Student: The target is ribulose-phosphate 3-epimerase from Mycoplasmatota. Its site consists mostly of loops, bordered by helices.

The target sequence is: MRKIAASLLNVENNEKANTTNTLIENGLTWVHYDIMDGIFVPATALTLEDVTKNVDLTEKHFVDIHLMVSTAENYIEKFKDVADLITFHHESESYEVGLEIVKNNQNRGFKQGIALNPKTNIEQIYDYIPFVDVVLVMSVQPGAGGQKFNENALNKISKLRKYIDERGLDVIIEVDGGINNITGPQAFDAGADVLVSGSYLCSEPTEERLNSIKGK

The starting 65-residue minibinder is: MLTFEEFKEIFKKYAKKALEKFLEVTGKTEEEFYKKAYFIYKRVYNPDGEDITSEEYAELYKKVQ

Backbone model:
Amino acid sequence: MRKIAASLLNVENNEKANTTNTLIENGLTWVHYDIMDGIFVPATALTLEDVTKNVDLTEKHFVDIHLMVSTAENYIEKFKDVADLITFHHESESYEVGLEIVKNNQNRGFKQGIALNPKTNIEQIYDYIPFVDVVLVMSVQPGAGGQKFNENALNKISKLRKYIDERGLDVIIEVDGGINNITGPQAFDAGADVLVSGSYLCSEPTEERLNSIKGK
Amino acid sequence: MLTFEEFKEIFKKYAKKALEKFLEVTGKTEEEFYKKAYFIYKRVYNPDGEDITSEEYAELYKKVQ
């Protein structure tokens, strides 16, 4: 699988729906919605109302919710009815609480993911993997757009791909941060399944730019 | 690395809006807010104890007030 998700974080609010529809017409299927609470990261971003509005104004797409929040379960409850996928950060909860969240949220009508920050070793999330549909590898520090891809993520992606494949697990690898025509093919070749692109893709939302992330 | 009490004294200067949102969203207590914020500080921003100073950390949150 080689899919692109669009992050609208740096798109003007009055252009988000038009940008989304343009990208869908050009083959995009995933929209990555960044939720920030000002505690887990020093920024705020989309509300439930913002996400709902964009979903209502646009062609059907996979609703990919990325929770950069300090209270994962509260936000999972807020977004459960709009989302196809809800991902929270391993670092936002203690090991025991985070594991309980993923176990308890199986079979609730949405897919779930676990995310890890650039400095977090993949071994720390191995116990979550049997209970989630997605692992989100951050290649930049969460909370801001336009950051440069951290090449150390490539080794992390490759190790994670090997871990999943050796165990016959049905888990996809998503990567977010600094994805463009150079880093996209590198991340896919390392074993990623879905790449999140923000400014690179949304500043020129063309089929050519979508294909460039895939190495075409 | 800051102690919890040192962290609270620095962070509360910049955390008013975040605290109000946390109380509204969770229904938890102010003490639980600071414990959670300190947990995030240690785990995300200072995992090695050498990543940023207390002043640098507080400055990050000044912008979201």
């Amino acid at each position: 699988m080689r899919k692109i998700a669009a992050s609208l974080l740096n798109v003007e609010n009055n252009e988000k729906a038009n940008t989304t529809n343009t990208l869908i017409e050009n083959g995009l299927t995933w929209v990555h919605y960044d939720i920030m609470d000002g505690i887990f990261v020093p920024a705020t971003a989309l509300t439930l109302e913002d996400v709902t509005k964009n979903v209502d104004l646009t062609e059907k797409h996979f609703v990919d919710i990325h929770l950069m929040v300090s209270t994962a379960e509260n936000y999972i409850e807020k977004f459960k009815d709009v989302a196809d996928l809800i991902t929270f950060h391993h670092e936002s909860e203690s090991y025991e609480v985070g594991l309980e969240i993923v176990k308890n949220n199986q079979n609730r009508g949405f897919k779930q993911g676990i995310a890890l920050n650039p400095k977090t070793n993949i071994e720390q999330i191995y116990d979550y993997i049997p209970f989630v549909d997605v692992v989100l590898v951050m290649s930049v520090q969460p909370g801001a757009g336009g950051q440069k891809f951290n090449e150390n993520a490539l080794n992390k992606i490759s190790k994670l791909r090997k871990y999943i494949d050796e165990r016959g697990l049905d888990v996809i690898i998503e990567v977010d941060g600094g994805i463009n025509n150079i880093t996209g093919p590198q991340a896919f070749d390392a074993g990623a399944d879905v790449l999140v692109s923000g400014s690179y893709l949304c500043s020129e939302p063309t089929e050519e730019r979508l294909n460039s992330i895939k190495g075409k | 690395m800051l102690t919890f009490e040192e962290f609270k004294e620095i962070f509360k200067k910049y955390a008013k809006k975040a605290l109000e949102k946390f109380l509204e969203v969770t229904g938890k207590t102010e003490e639980e807010f600071y414990k959670k914020a300190y947990f995030i500080y240690k785990r995300v921003y200072n995992p090695d104890g050498e990543d940023i100073t207390s002043e640098e950390y507080a400055e990050l949150y000044k912008k979201v007030q």

How should I read the outcomes?

Tutor: Every structure and binding effect here is inferred by computation, not measured. Each mutant is built on and compared with the incumbent, the best design so far.

Student: What does T26Y+F39E do?

Tutor: It is predicted to weaken binding. On binder helix 2, Tyr26 adds hydrogen bonds to target Asp37 and Ser70, but neighbouring Val25 loses its packing. On helix 3, Phe39 lies against target Glu93 and Ser94, whereas glutamate finds no partner, perhaps repelled by Glu93.

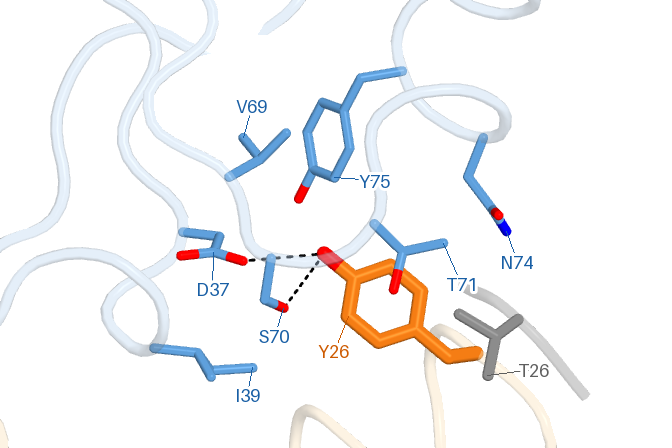
T26Y is shown with the old side chain gray, the new one orange, and target residues, including Asp37, Ser70 and Thr71, blue. These views use one predicted model apiece and draw its polar contacts as dashes; the text follows the consensus of the predictions, so the two can differ.

Student: And F33Y+K36N, both on helix 3?

Tutor: This mutant is predicted to bind more weakly. Either ring at binder position 33 meets target Ile39. Lys36, however, forms a salt bridge with target Glu93 and hydrogen bonds to the Ser70 and Ser92 backbones, all lost with the shorter, neutral asparagine.

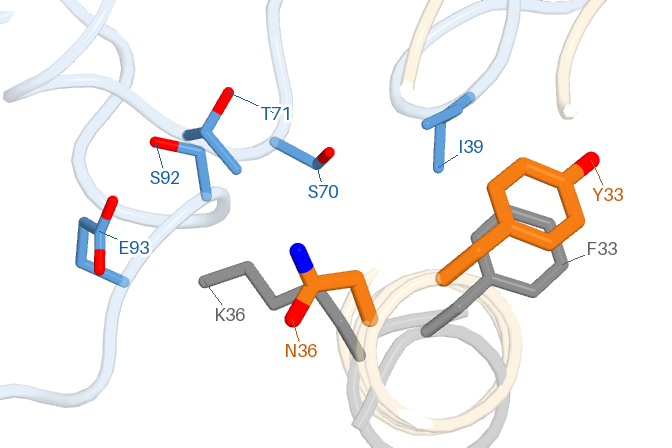
K36N and F33Y appear with target Ile39, Ser70, Ser92 and Glu93.

Student: What about K36L+Y61S?

Tutor: It is predicted to be severely damaging. No reliable bound arrangement emerges, so the explanation is inference: leucine cannot make lysine's polar bonds, and serine is too small to replace helix 4's Tyr61 against target Gly38, Ile39, Val41 and Pro42.

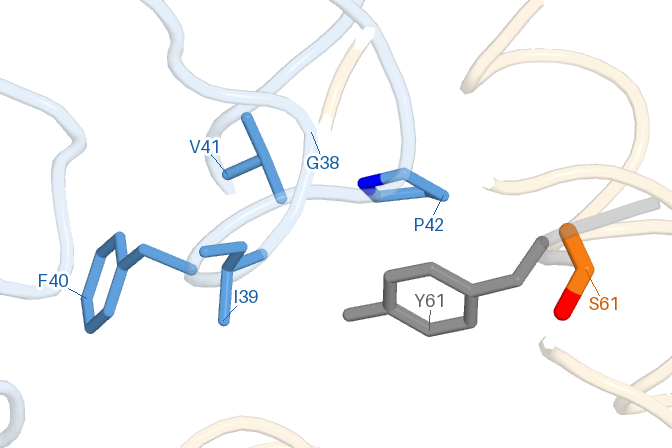
Y61S is drawn beside target Gly38 through Pro42.

Student: How does Y45I+D51Y fare?

Tutor: It is predicted to be tolerated, with binding about unchanged, so the incumbent stays. The binder gives up Tyr45's hydrogen bond to the target Phe40 backbone and loop residue Asp51's salt bridge with target Lys119. New contacts may compensate: binder Ala18 meets target Gly38, and binder Lys21 bonds to the target Met36 backbone.

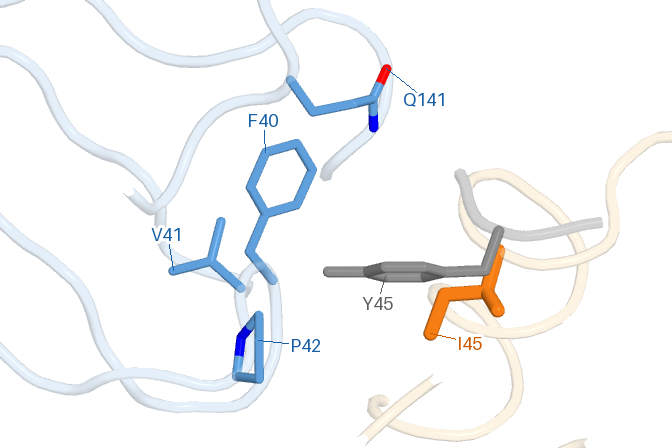
Y45I appears with target Phe40, Val41 and Pro42.

Student: What happens with R43N+V64A?

Tutor: The pair is predicted to boost binding, and this mutant becomes the incumbent. On helix 3, Asn43 abandons arginine's hydrogen bonds to target His90 and Glu91. On helix 4, Ala64 keeps target Pro42 but releases Ala43. Binder Ala18 and Lys21 again engage Gly38 and Met36, so the binder may settle differently, though neither change can be credited alone.

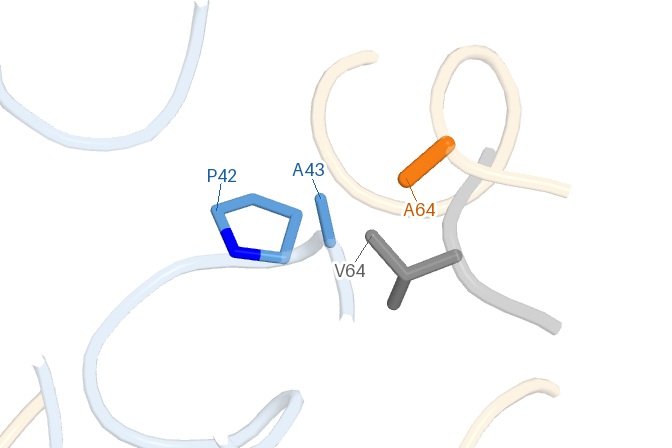
V64A is shown near target Pro42 and Ala43, with the old binder laid onto the new pose.

Student: And K35E+Y57L?

Tutor: These changes are predicted to be helpful, and both carry forward. Neither position, on helices 3 and 4 respectively, holds a lasting target contact before or after. Binder Phe39 gains packing against target Ser92, but the contacts hardly explain the improvement.

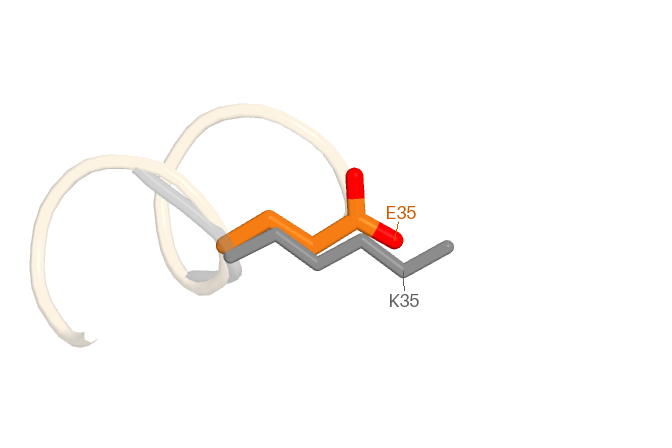
K35E is shown with no target residue close enough to draw.

Student: What does V25E+Y61G do?

Tutor: It is predicted to diminish binding sharply. Binder Glu25 trades valine's packing against target Tyr75 for a salt bridge with Lys78. Gly61 loses tyrosine's hydrogen bond to the target Ile39 backbone and its contact with Pro42, while binder Phe22 also leaves Ile39. Glycine may loosen helix 4 as well.

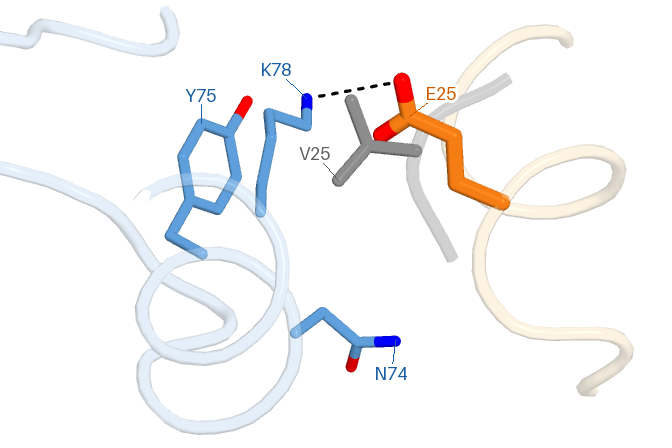
V25E appears with target Asn74, Tyr75 and Lys78.

Student: How about V25I+L60I?

Tutor: This mutant is predicted to bind more weakly. Ile25 keeps target Tyr75 and adds Asn74, and Ile60, on helix 4, meets target Pro42 as leucine does. Yet binder Lys21 and Tyr61 lose their hydrogen bonds to the target backbone, suggesting that the new shapes disturb the fit elsewhere.

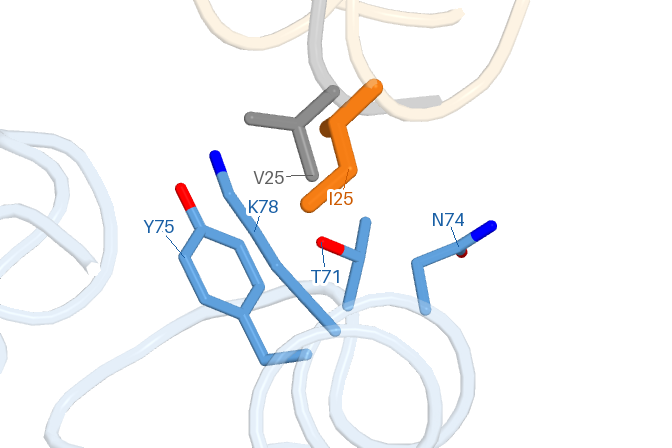
V25I is drawn with target Thr71, Asn74, Tyr75 and Lys78.

Student: And I40P+Y45W, on helix 3?

Tutor: That combination is predicted to be very harmful. Ile40 nestles among target Ile39, Phe40, Ser70 and Ser92, while proline reaches only Phe40. Proline probably distorts the helix, which would fit binder Lys36 losing its bond to Ser92. Trp45 preserves tyrosine's hydrogen bond to the Phe40 backbone.

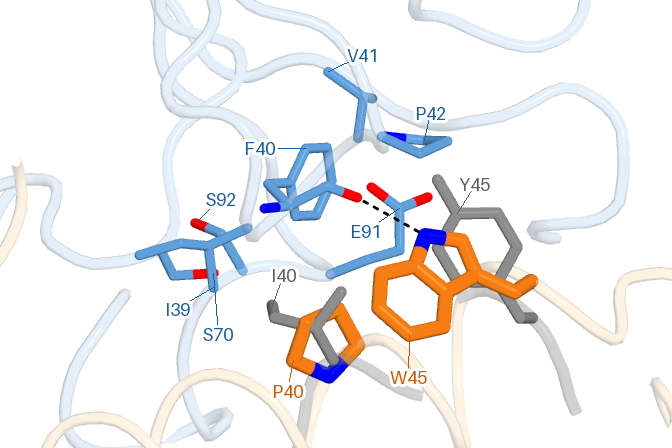
I40P and Y45W appear with target Ile39, Phe40, Ser70 and Ser92.

Student: What comes of K21V+I40L?

Tutor: It is predicted to weaken binding greatly. On helix 2, Val21 loses lysine's bond to the target Met36 backbone and only grazes Tyr75. Leu40 keeps isoleucine's partners, but the salt bridge from binder Asp51 to target Lys119 disappears. Leucine's different branching may fit poorly, although this mutant cannot separate the changes.

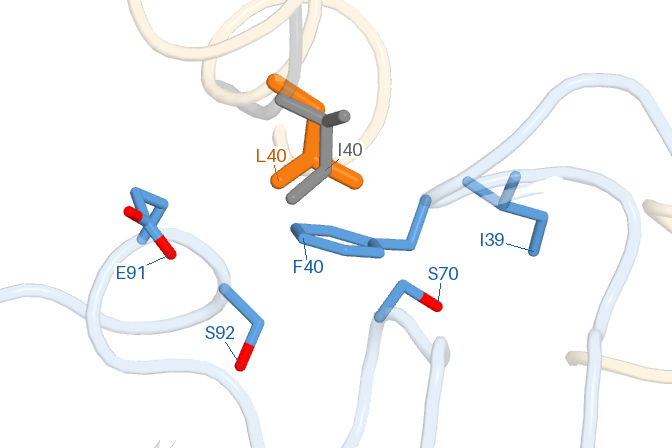
I40L is shown among target Ile39, Phe40, Ser70 and Ser92.

Student: What about K28E+L60I?

Tutor: The pair is predicted to be damaging. Lys28, in a binder loop, only brushes target Asn74, and glutamate makes no lasting contact. Ile60 still meets target Pro42, but binder Tyr61 loses its bond to target Ile39. Both L60I mutants share that loss, hinting that isoleucine unsettles its neighbour.

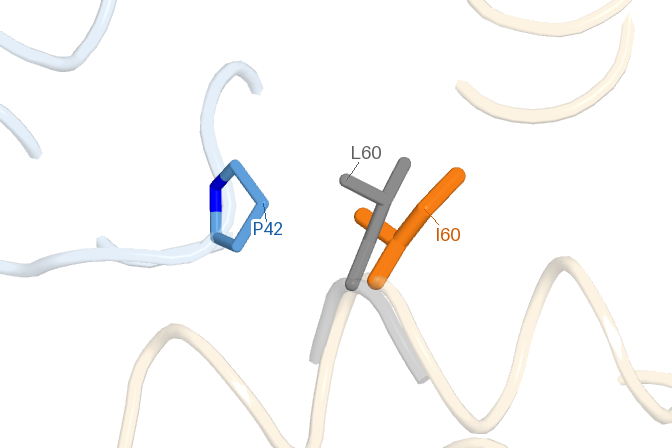
L60I is drawn beside target Pro42.

Student: How does V25M+Y61R compare?

Tutor: It is predicted to bind far more weakly. Met25 keeps target Tyr75 and adds Asn74. Arg61 bonds to the target Gly38 and Ile39 backbones but lacks tyrosine's packing against Pro42, and binder Phe22 slips off Ile39. Hydrogen bonds alone apparently cannot replace the aromatic ring.

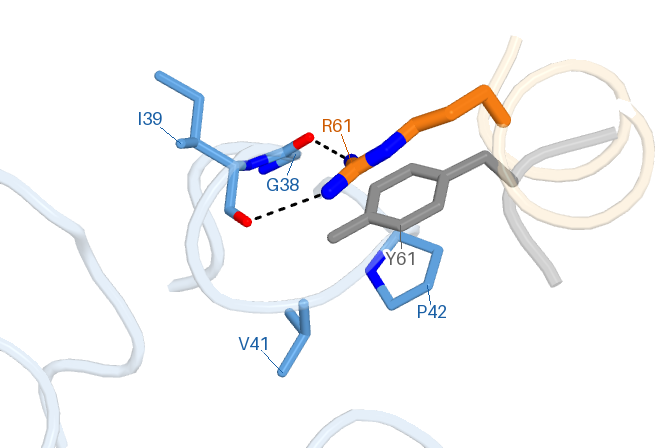
Y61R appears with target Gly38, Ile39, Val41 and Pro42.

Student: And K21V+Y45V?

Tutor: These changes are predicted to diminish binding. Valine side chains cannot form hydrogen bonds, so the links to the target Met36 and Phe40 backbones vanish. Binder Tyr61's bond to target Ile39 goes too. Since an earlier mutant tolerates losing Tyr45, losing Lys21 is the likelier cause.

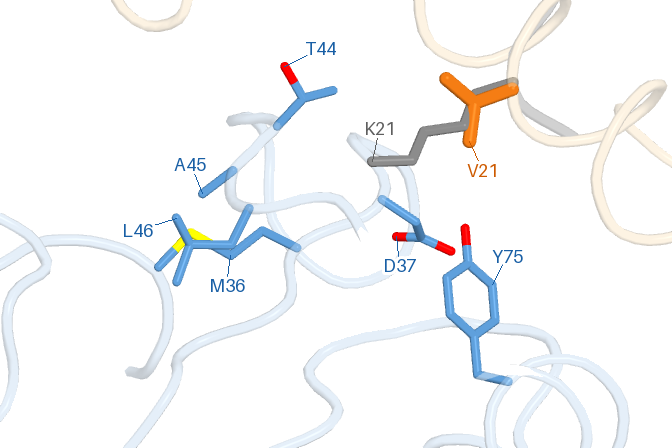
K21V is shown with target Met36, Asp37 and Tyr75.

Student: What does F7L+L57Y do?

Tutor: It is predicted to strengthen binding, making this mutant the incumbent. Position 7 lies on binder helix 1, and position 57 regains its original tyrosine. Neither engages the target before or after, and binder Phe39 loses target Ser92 and Ser94, so the contacts leave the gain unexplained. Packing within the binder might contribute.

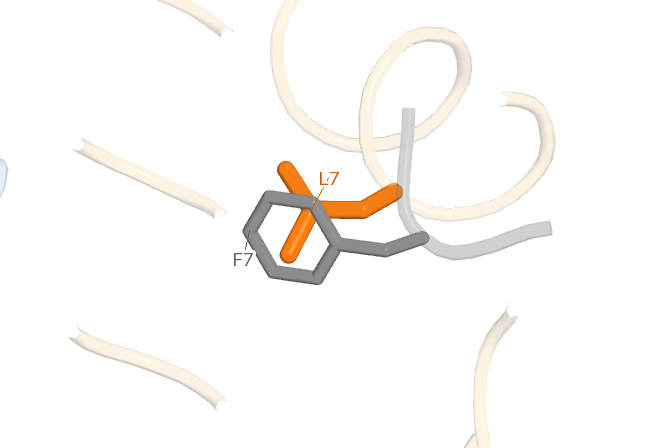
F7L is shown with no target residue near enough to include.

Student: What about A18Y+F39N?

Tutor: This mutant is predicted to be highly damaging. On helix 2, Tyr18 keeps alanine's contact with target Gly38 and adds Thr44, but its bulk may displace binder Lys21, which leaves target Met36 and Tyr75 and approaches the like-charged Lys78. Asn39 also loses phenylalanine's packing against target Glu93.

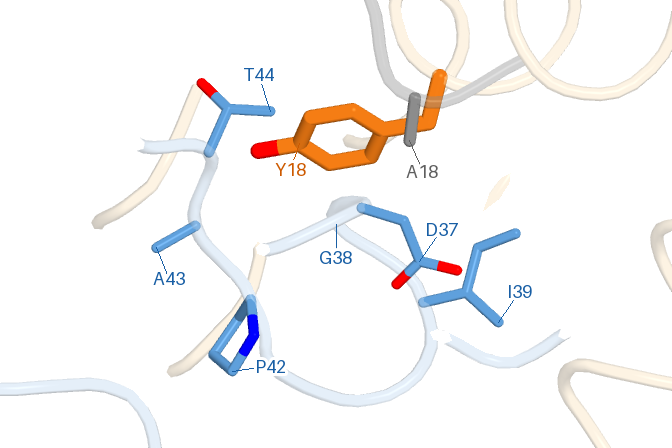
A18Y appears with target Asp37, Gly38 and Thr44.

Student: Which design is best overall?

Tutor: The incumbent after F7L+L57Y. It differs from the start by F7L+K35E+R43N+V64A and is predicted to bind far more tightly, with a confidently modelled interface.

Its sequence is: MLTFEELKEIFKKYAKKALEKFLEVTGKTEEEFYEKAYFIYKNVYNPDGEDITSEEYAELYKKAQ

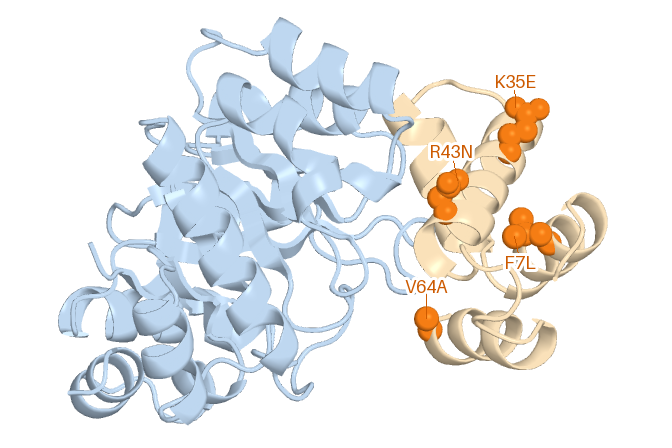
The whole final complex shows the target in pale blue, the binder in pale orange, and side chains differing from the start as orange spheres.

Student: So what does this target want from a binder?

Tutor: The predictions favor nonpolar cover for the target loop from Gly38 to Pro42, with hydrogen bonds to its backbone. Binder Tyr61 supplies both, while Phe22, Phe33, Ile40 and Val44 gather around target Ile39 and Phe40. They also favor long, positive side chains at binder positions 21 and 36, reaching the target Met36 backbone and Glu93 respectively, along with aromatic Phe39 and small Ala18. The contacts of binder Arg43, Tyr45 and Asp51 look dispensable.

Because the changes come in pairs, individual lessons remain tentative. Still, the predictions argue against removing the ring at binder position 39 or 61, shortening Lys21 or Lys36, placing proline or leucine at 40 or isoleucine at 60, and adding bulk at 18, 25 or 26, where new contacts come with losses elsewhere.